# Mutating a nanobody against the reductase subunit BmoB

A proline near the start of a helix lay where two nanobody loops, CDR1 and CDR2, met their target, the glycine betaine monooxygenase reductase subunit (bmoB) of Chromohalobacter israelensis. All structures and binding effects described here were computed, and none was measured.

Target sequence: MTQNFFNPVTTQTWTNGRHNVRCVKVIQETWDVRTFCFMADQPVLFFFKPGQFVTLELEIDGEAVMRSYTISSSPSVPYSFSITVKRLPDGRVSNWLHENLQVGSELVVHGPVGDFNVIDYPADKVLMLSGGVGVTPLMSMTRWFFDTNANVDLQFVHSARTPRDIIFHRELEHIFSRIPDFRLHIVCERGDESGEPWAGFRGYLAQAMLELMVPDYLEREIFCCGPTPYMKAVKQVLKSNGFDMSHYHEESFGATPADVRADVEELAEQAEAEMEAVDTADMLQVEFSNSGKSIRIMPEETVHAAAAKLGLHIPKACGMGICGTCKVKKLAGEVTMEHNGGITEEDEADGYILSCCSTPKSHVAIEF

Starting nanobody: EVQLVESGGRLVRTGGSLRLSCAASGREFDRYAMSWFRQAPGKEREVVADISYDSGIVWHADFVKGRFTISRDNAKNTVYLQMNSLKPEDTAVYYCARDDSEHFNKYDHWGQGTQVTVSS

Structure prediction before any mutation:
């Protein structure tokens, strides 16, 4: 078999679509993160906008599964492309990839696609904010800026759980040590479980920390990718300081409205039907015979409150069953009355209740 | 597999308080961010609050800020929403959801929901 080499002048560029690819390299990045590199069987140039993603078409346990991953490699080296995958204990796709995807494995990908990229939002001053595996699209952007000798002032703030969880740590340090206008800040949220101290920033990214690391952050084009609370906290800081959010960009793989809407709408309809049924079954009718009005109330609501909801004004002074001002005659039904001496046994025998401290135990009729 | 079960929703009067709970099954609950959402009938679902894996970062929507507090107890695999000063506009089905740690802003598991009704 004759070796075919890339001819960079004539080799075709891929376009958004369905592609058959083969895994050609697997790199262990951290204890739970791997990078998978892919090539096509025929030479192809994998150009894309740094920050874009592909969607894997997989079959897991006989079921078709689609899962999106950012392209973590740079299009400046277009002879292959890579994704970087964190293994999760009960993650279906991430575990399958770590267990089954090896050199020689074939799969189908769709793409490249995505609006989160640096090509569509050029700027002289950039701030990248990443948390955890959210570093992957920003790594693609960083590699691109470095490889193309981009004239950009780049600040990169990366948050990791612990020092051993810093993805691409050595490469980031290398890149940022070589360019005077590139600055790297790494924040570890927790200490190393092995007991090794972390000499850098610790805790959670907050306004004060961001101001210390990147004092001009409000003047920058911002690209953010990380856990949902991390991105929400970043946006809150930016909005609170009057940042023009048209210069803020985040990676969003968020649930499609159709998928989530269908489940939620069905549950909401079911919950409404159940609530209406429970409400009518649990509610007790209080009828006010002289006015001809009635209302259904919950058993913990008072007869006085029921009357008020109907616009009926039963006198009330203390509201605690002491003074007797709210006394009304009950014509039918049973109540629970918690009074403090505001009604006599004779009144109770004659069918009177204190409406302010009486709640229905059955449907009730009141002479009012 | 992973299941989320909300509880604590009921009928409450305006100004009242209520605490919602979401019990999670599955392993390593303390590796996942969690969120509370709500949806009134005929309206779009909206996020109410988010909490990071260790409670180090919390976020609350402006319309509940100062009234609702998200928290979690990782020893009990539970996330909470303390709801104070309730208003009729808080009436909705409340859902807990687990953030997809592979694809942020994509929730891979949802609870059944619990109805909160605030009467005037």
């Amino acid at each position: 078999m004759t070796q075919n080499f890339f001819n960079p002048v004539t080799t075709q560029t891929w376009t958004n679509g369905r592609h058959n690819v083969r895994c050609v390299k697997v790199i262990q990045e951290t204890w739970d993160v791997r990078t998978f590199c892919f090539m096509a069987d025929q030479p192809v140039l994998f150009f894309f906008k740094p920050g874009q993603f592909v969607t894997l078409e997989l079959e897991i346990d006989g079921e078709a599964v689609m899962r999106s991953y950012t392209i973590s490699s740079s299009p400046s080296v277009p002879y292959s492309f890579s994704i970087t995958v964190k293994r999760l204990p009960d993650g279906r796709v991430s575990n399958w990839l770590h267990e089954n995807l090896q050199v020689g494995s074939e799969l189908v990908v769709h793409g490249p696609v995505g609006d989160f990229n640096v090509i569509d939002y050029p700027a002289d001053k950039v701030l990248m904010l990443s948390g955890g595996v959210g570093v992957t699209p920003l790594m693609s952007m960083t590699r691109w800026f470095f490889d193309t000798n981009a004239n950009v002032d780049l600040q990169f703030v990366h948050s990791a759980r612990t020092p051993r969880d810093i993805i691409f740590h050595r490469e980031l340090e290398h890149i940022f040590s070589r360019i005077p206008d590139f600055r790297l800040h790494i924040v570890c949220e927790r200490g190393d479980e092995s007991g090794e101290p972390w000499a850098g920033f610790r805790g959670y990214l907050a306004q004060a920390m961001l101001e210390l690391m990147v004092p001009d952050y409000l003047e920058r084009e911002i690209f953010c990718c990380g856990p949902t609370p991390y991105m929400k906290a970043v946006k809150q800081v930016l909005k609170s300081n009057g940042f023009d959010m048209s210069h803020y960009h985040e990676e969003s793989f968020g649930a499609t409205p159709a998928d989530v809407r269908a489940d939620v709408e069905e549950l909401a309809e079911q919950a409404e039907a159940e609530m209406e049924a429970v409400d009518t079954a649990d509610m007790l009718q209080v009828e006010f015979s002289n006015s001809g009005k009635s209302i259904r109330i919950m058993p913990e609501e008072t007869v006085h409150a029921a009357a008020a909801k109907l616009g009926l004004h039963i006198p009330k002074a203390c509201g605690m069953g002491i003074c007797g001002t709210c006394k009304v005659k009950k014509l039918a039904g049973e109540v629970t009355m918690e009074h403090n001496g505001g009604i006599t046994e004779e009144d109770e025998a004659d069918g009177y209740i204190l409406s302010c401290c009486s709640t229905p135990k059955s449907h009730v009729a009141i002479e009012f | 597999e992973v299941q989320l079960v909300e509880s604590g929703g009921r009928l409450v009067r305006t100004g009242g308080s209520l605490r919602l709970s979401c019990a999670a099954s599955g392993r390593e609950f303390d590796r996942y961010a969690m969120s509370w959402f709500r949806q009134a009938p005929g309206k779009e679902r909206e996020v109410v609050a988010d909490i990071s894996y260790d409670s180090g970062i919390v976020w609350h929507a402006d319309f509940v800020k100062g009234r609702f507090t998200i928290s979690r107890d990782n020893a009990k695999n539970t996330v909470y929403l303390q709801m104070n000063s309730l208003k009729p506009e808080d009436t909705a089905v409340y859902y807990c959801a687990r953030d997809d740690s592979e694809h942020f802003n994509k929730y891979d598991h949802w609870g059944q929901g619990t109805q909160v009704t605030v009467s005037s």

Residues are numbered sequentially along each chain, without an antibody numbering scheme. The proline, target Pro229, formed a patch of rings with Tyr204 and Tyr230. Charges also held the starting complex together: binder Asp50 paired with target Lys232, and binder Arg98 with target Asp90. Each candidate was made from the best design so far and compared with it.

## Ile57Met

Replacing Ile57 in the binder's CDR2 with methionine left predicted binding essentially unchanged. Both side chains rested against target Tyr204, Pro229 and Tyr230, although the pose shifted. A more flexible hydrophobic chain apparently offered this patch nothing extra, and isoleucine stayed.

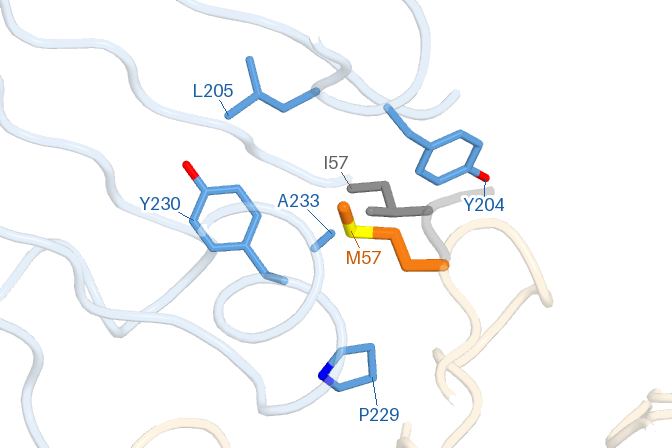
Ile57Met, with the old side chain in gray, the new one in orange, and target residues including Tyr204, Pro229 and Tyr230 in blue. In every panel, a dashed line is a polar contact in that particular model; only those that persist from model to model count as bonds in the text.

## Ile57His

With Ile57His, predicted binding was again about the same. In a shifted pose, histidine kept isoleucine's partners and also reached target Leu205 and Ala233. The wider contact may have been offset by the cost of burying a polar ring. The mutation was not kept.

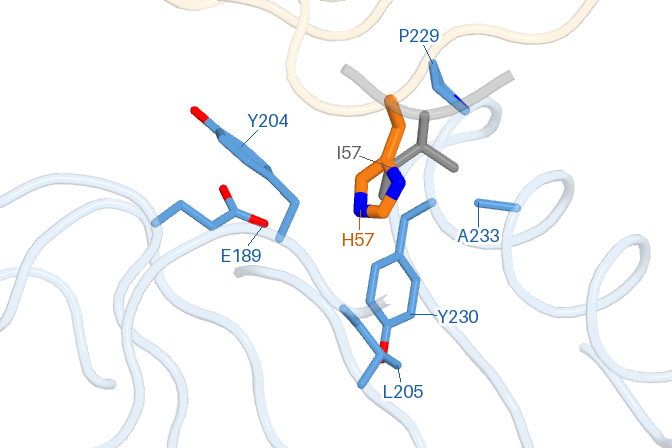
Ile57His beside target Tyr204, Leu205, Pro229, Tyr230 and Ala233.

## His103Ile

The CDR3 mutation His103Ile reduced predicted binding. Histidine had lain against target Tyr69, whereas isoleucine settled among target Val133, Gly134, Cys225 and Gly226 as the binder moved. A branched aliphatic group may have drawn the loop away from a surface better suited to a flat, polar ring. His103 was retained.

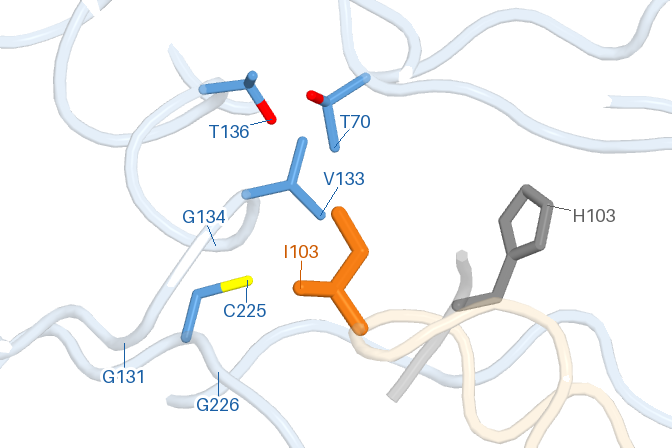
His103Ile with target Val133, Gly134, Cys225 and Gly226.

## Glu102Tyr

Predicted binding was greatly reduced by Glu102Tyr, also in CDR3. Glutamate had hydrogen-bonded to target Tyr69 and the backbone of Ser94, while touching Leu88. The candidate could not be placed reliably on the target, so tyrosine's contacts were unknown. A bulky, neutral ring probably could not reproduce the carboxylate's bonds, and Glu102 remained.

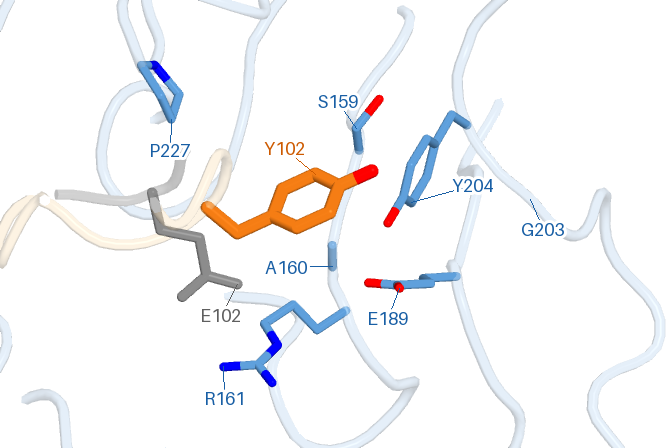
Glu102Tyr, with the old binder overlaid on the new pose and target Arg161, Glu189 and Tyr204 drawn.

## Ile57Tyr

Ile57Tyr improved predicted binding, and this candidate became the best design so far. Tyrosine preserved the packing against target Tyr204, Pro229 and Tyr230, extended it to Ala233, and formed a hydrogen bond to the backbone of target Leu205.

Histidine had reached the same residues without that bond and without benefit. The comparison suggests that the patch favored a large aromatic ring with a hydroxyl able to reach the main chain, although the pose also moved.

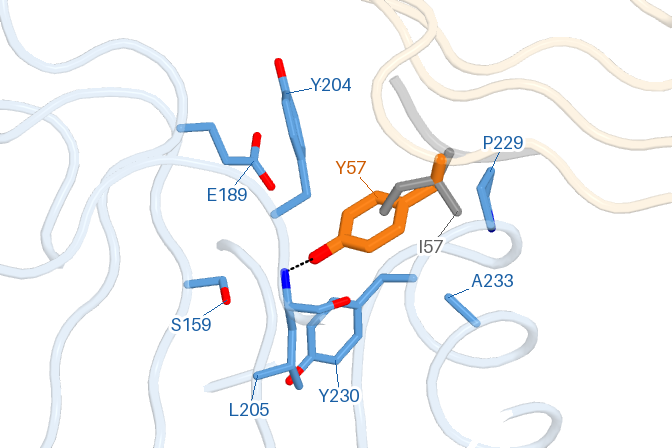
Ile57Tyr among target Tyr204, Leu205, Pro229, Tyr230 and Ala233.

## Tyr57Met and Asn105Ser

Combining Tyr57Met with Asn105Ser in CDR3 reduced predicted binding. Methionine touched only target Tyr204 and Tyr230, giving up the bond to Leu205, and binder Asp50 lost its salt bridge to target Lys232. Binder Asn105 had only grazed target Asp259, while serine made main-chain hydrogen bonds with target Phe253 and Gly254.

The earlier results at position 57 point to the loss of tyrosine as the likely cause, but serine's share was not isolated. Neither mutation was kept.

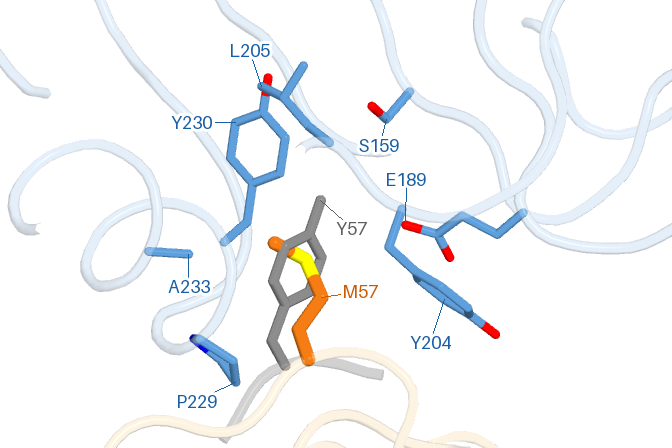
Tyr57Met against target Tyr204, Leu205, Pro229 and Tyr230.

## Trp59Phe and Asn105Ser

When Asn105Ser was paired with Trp59Phe in CDR2, predicted binding held roughly steady. Phenylalanine leaned on target Lys232 as tryptophan had, and serine now hydrogen-bonded to target Arg67 in an altered pose. The smaller ring may have been sufficient, though opposing effects of the two mutations could also have cancelled. Both were set aside.

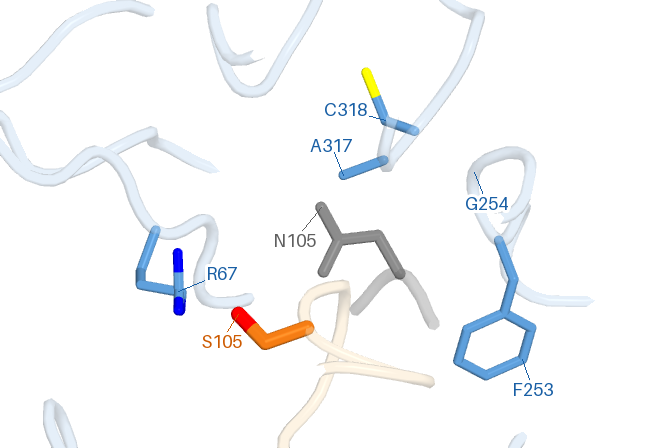
Asn105Ser with target Arg67, Phe253 and Gly254.

## Arg31Tyr and Asn105Gly

Together, Arg31Tyr in CDR1 and Asn105Gly in CDR3 improved predicted binding, and both were carried forward. Arginine had formed a salt bridge with target Asp32, but it also sat near the positive charges of target Lys86 and Arg161. Tyrosine gave up that bridge and packed against Lys86, Leu88, Pro89 and Arg161. Glycine's backbone bonded to target Thr228, and in the new pose binder Asp100 paired with target Arg67.

Relief of charge repulsion and a more pliable CDR3 are both plausible explanations. Neither mutation was tried alone, so the credit belongs to the pair.

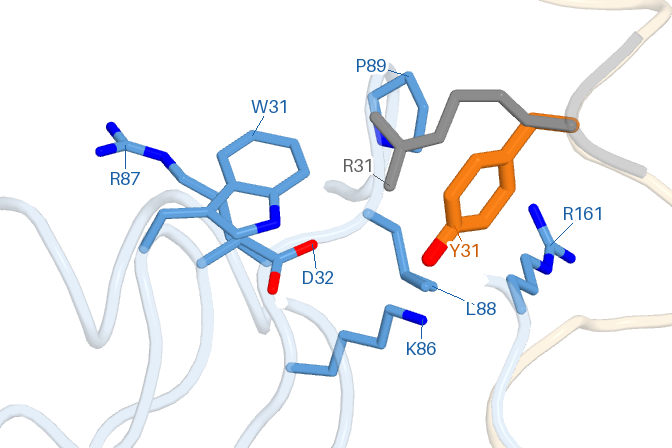
Arg31Tyr near target Asp32, Lys86, Leu88, Pro89 and Arg161.

## Tyr57Arg

Tyr57Arg sharply reduced predicted binding and was discarded. Tyrosine had covered the target's ring-rich patch and bonded to its Leu205 backbone, but with arginine no dependable pose emerged. Since isoleucine, methionine and histidine had all been accommodated, the patch probably disfavored a long, positively charged side chain.

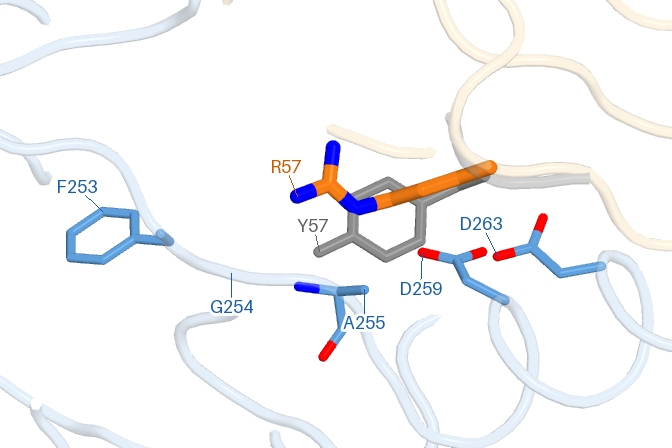
Tyr57Arg, with the old binder overlaid on the new pose and target Phe253, Asp259 and Asp263 drawn.

## Glu28Thr

Predicted binding improved slightly with Glu28Thr in CDR1, which joined the best design so far. Glutamate had touched target Pro89 and Asp90, placing one negative charge beside another. Threonine kept both contacts and hydrogen-bonded to Asp90. The small gain is consistent with exchanging a repelling group for a hydrogen-bond donor.

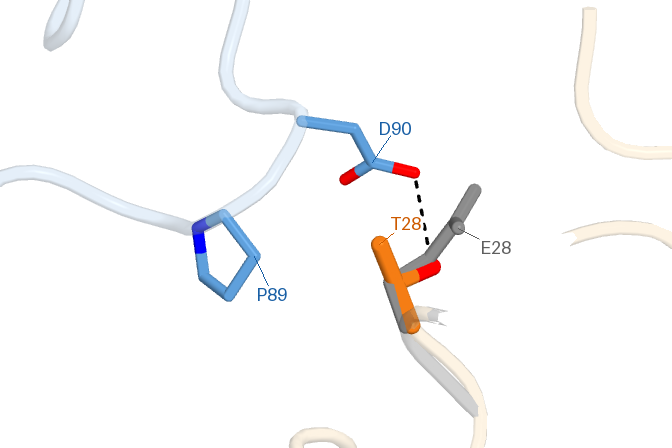
Glu28Thr beside target Pro89 and Asp90, with the old binder overlaid on the new pose.

## Asp99Lys

The charge reversal Asp99Lys in CDR3 greatly reduced predicted binding. Aspartate had hydrogen-bonded to target Thr228, while the lysine candidate's placement was too uncertain to interpret. Lysine's charged amine cannot accept a hydrogen bond, which may explain the loss, though its length and charge could also have interfered. The mutation was dropped.

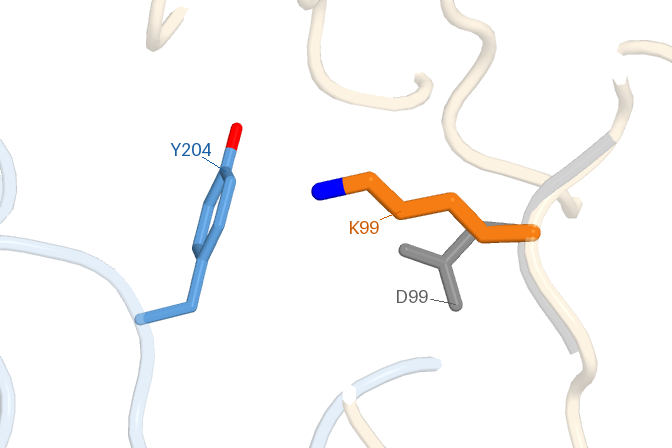
Asp99Lys, with the old binder overlaid on the new pose and target Tyr204 drawn.

## Asp99Asn

Asp99Asn made no appreciable difference to predicted binding. Asparagine, similar in size to aspartate but neutral, maintained the hydrogen bond to target Thr228 despite a shift in pose. The ability to make that bond therefore seemed more important than the negative charge. The best design so far stayed as it was.

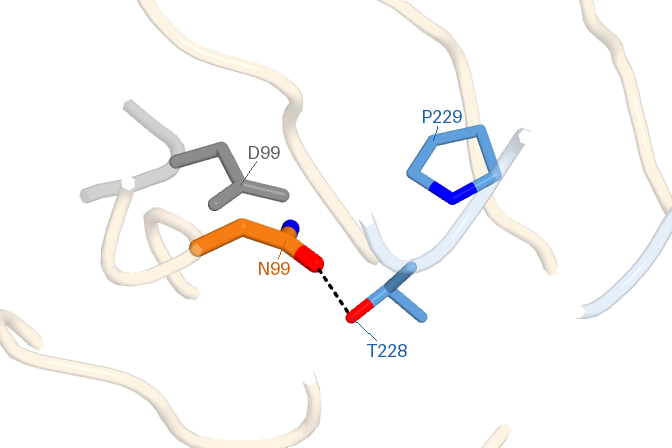
Asp99Asn next to target Thr228 and Pro229.

## Asp99Glu

Lengthening the same side chain through Asp99Glu improved predicted binding, and the mutation was kept. Where aspartate had simply bonded to target Thr228, glutamate also bonded to that residue's backbone and packed against Pro227 and Thr228. The adjusted pose brought binder Val2 against target Asp90 as well. An extra methylene probably let the carboxylate sit better at the start of the helix, where free backbone NH groups commonly welcome an acceptor.

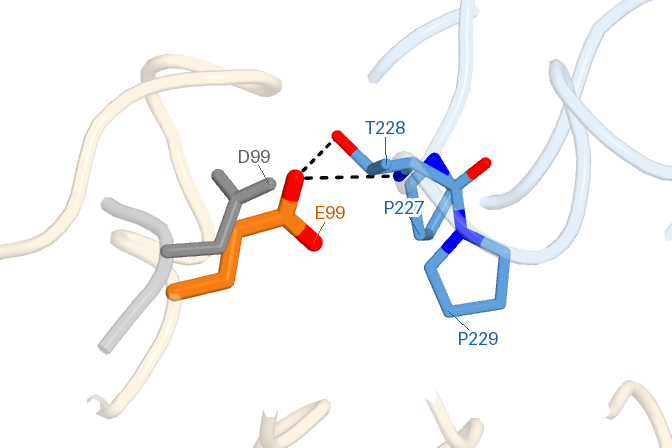
Asp99Glu with target Pro227, Thr228 and Pro229.

## Trp59Asp

Predicted binding was about level after Trp59Asp. Aspartate touched target Lys232, as tryptophan had, but formed no salt bridge with it in the shifted pose. A large aromatic group thus appeared dispensable here, yet an opposite charge brought no net gain. Trp59 was retained.

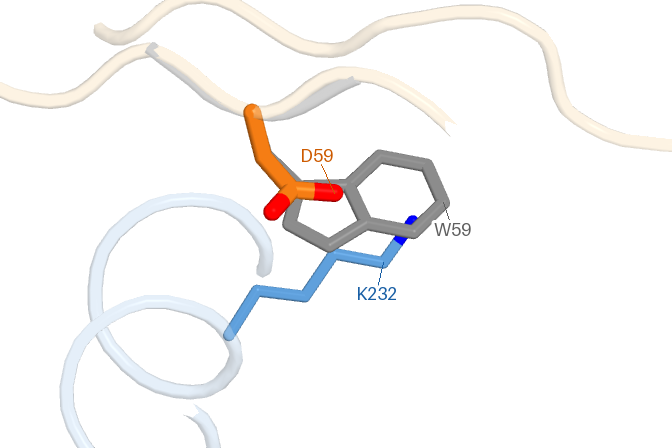
Trp59Asp beside target Lys232, with the old binder overlaid on the new pose.

## Trp59Arg

With Trp59Arg, predicted binding was strongly reduced. Arginine kept the contact with target Lys232, reached Ala233 and hydrogen-bonded to Gln236. However, the binder moved, its Arg98 lost the salt bridge to target Asp90, and its Tyr53 and Glu99 left target Arg190 and Pro227, respectively.

A positive charge beside Lys232 may have encouraged this displacement, so that local gains came at the expense of the wider interface. The candidate was rejected.

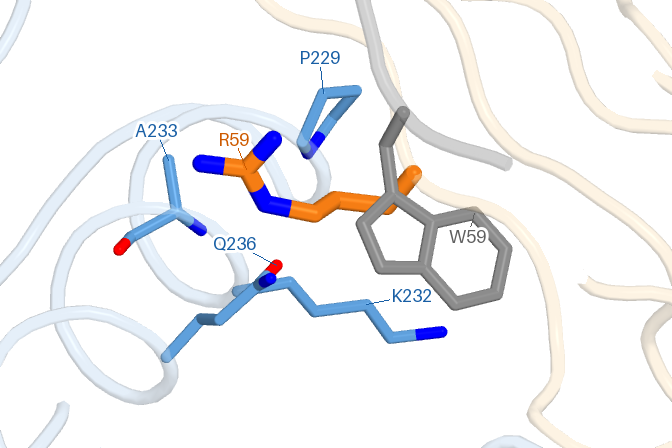
Trp59Arg along target Pro229, Lys232, Ala233 and Gln236.

## Gly105Thr and Tyr107Ser

The CDR3 pair Gly105Thr and Tyr107Ser reduced predicted binding. Glycine's backbone bond to target Thr228 gave way to a threonine backbone bond to target Phe253. Threonine also pressed against target Arg67, which lost its salt bridge to binder Asp100. Binder position 107 was marginal in both forms, brushing target Thr228 as tyrosine and Arg67 as serine.

A branched residue in place of glycine may have reshaped the loop, but removing the tyrosine could also have contributed. Neither mutation was adopted.

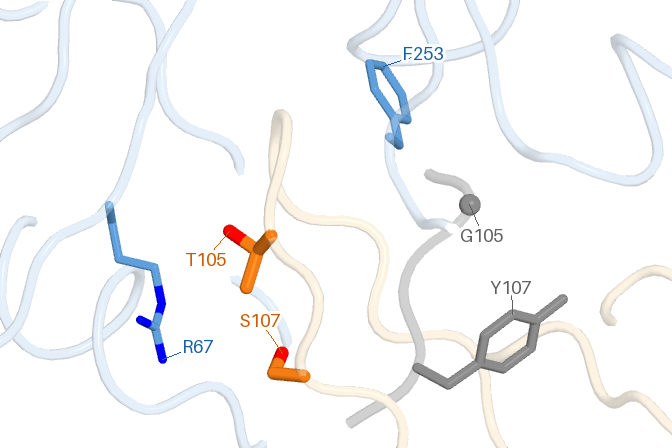
Gly105Thr and Tyr107Ser near target Arg67 and Phe253, with the old binder overlaid on the new pose.

## The design with Glu28Thr, Arg31Tyr, Ile57Tyr, Asp99Glu and Asn105Gly

The best design overall carried these five mutations, and its predicted binding was greatly improved over the start, with a confidently modelled interface.

Final nanobody: EVQLVESGGRLVRTGGSLRLSCAASGRTFDYYAMSWFRQAPGKEREVVADISYDSGYVWHADFVKGRFTISRDNAKNTVYLQMNSLKPEDTAVYYCAREDSEHFGKYDHWGQGTQVTVSS

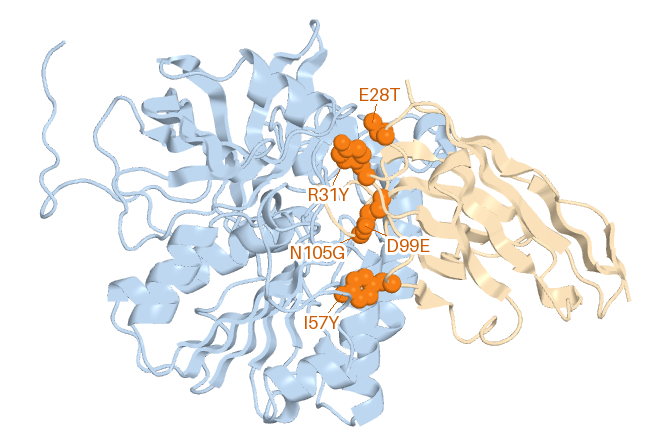
The whole final complex, with the target in pale blue, the binder in pale orange and the side chains that differ from the start as orange spheres.

## What the predictions favored

Around target Pro229, the predictions favored tyrosine at binder position 57, covering the ring-rich patch and bonding to the Leu205 backbone. Binder position 99 did best with glutamate, an acceptor long enough to engage target Thr228 and pack against Pro227. Nearby, binder Asp50 paired with target Lys232, and binder Tyr53 and Asp54 bonded to target Glu189 and Tyr204, respectively, though these positions were never varied.

At the target loop bearing Pro89 and Asp90, a small neutral donor at binder position 28 was slightly preferred to an acid, alongside the salt bridge from binder Arg98. Tyrosine at 31 and glycine at 105 were favored as a pair, although Tyr31 touched only target Pro89 in the final model. Facing target Arg67 and Tyr69, the favored CDR3 kept its acidic Asp100 and Glu102 and the polar ring of His103.

The predictions weighed most heavily against arginine at binder positions 57 and 59, lysine at 99 and tyrosine at 102. They also disfavored isoleucine at 103 and the combination of Thr105 with Ser107. Position 59 otherwise tolerated aromatic or acidic side chains, so the clearest thing to avoid was a new, long, positive side chain facing the target helix that runs from Thr228 to Gln236.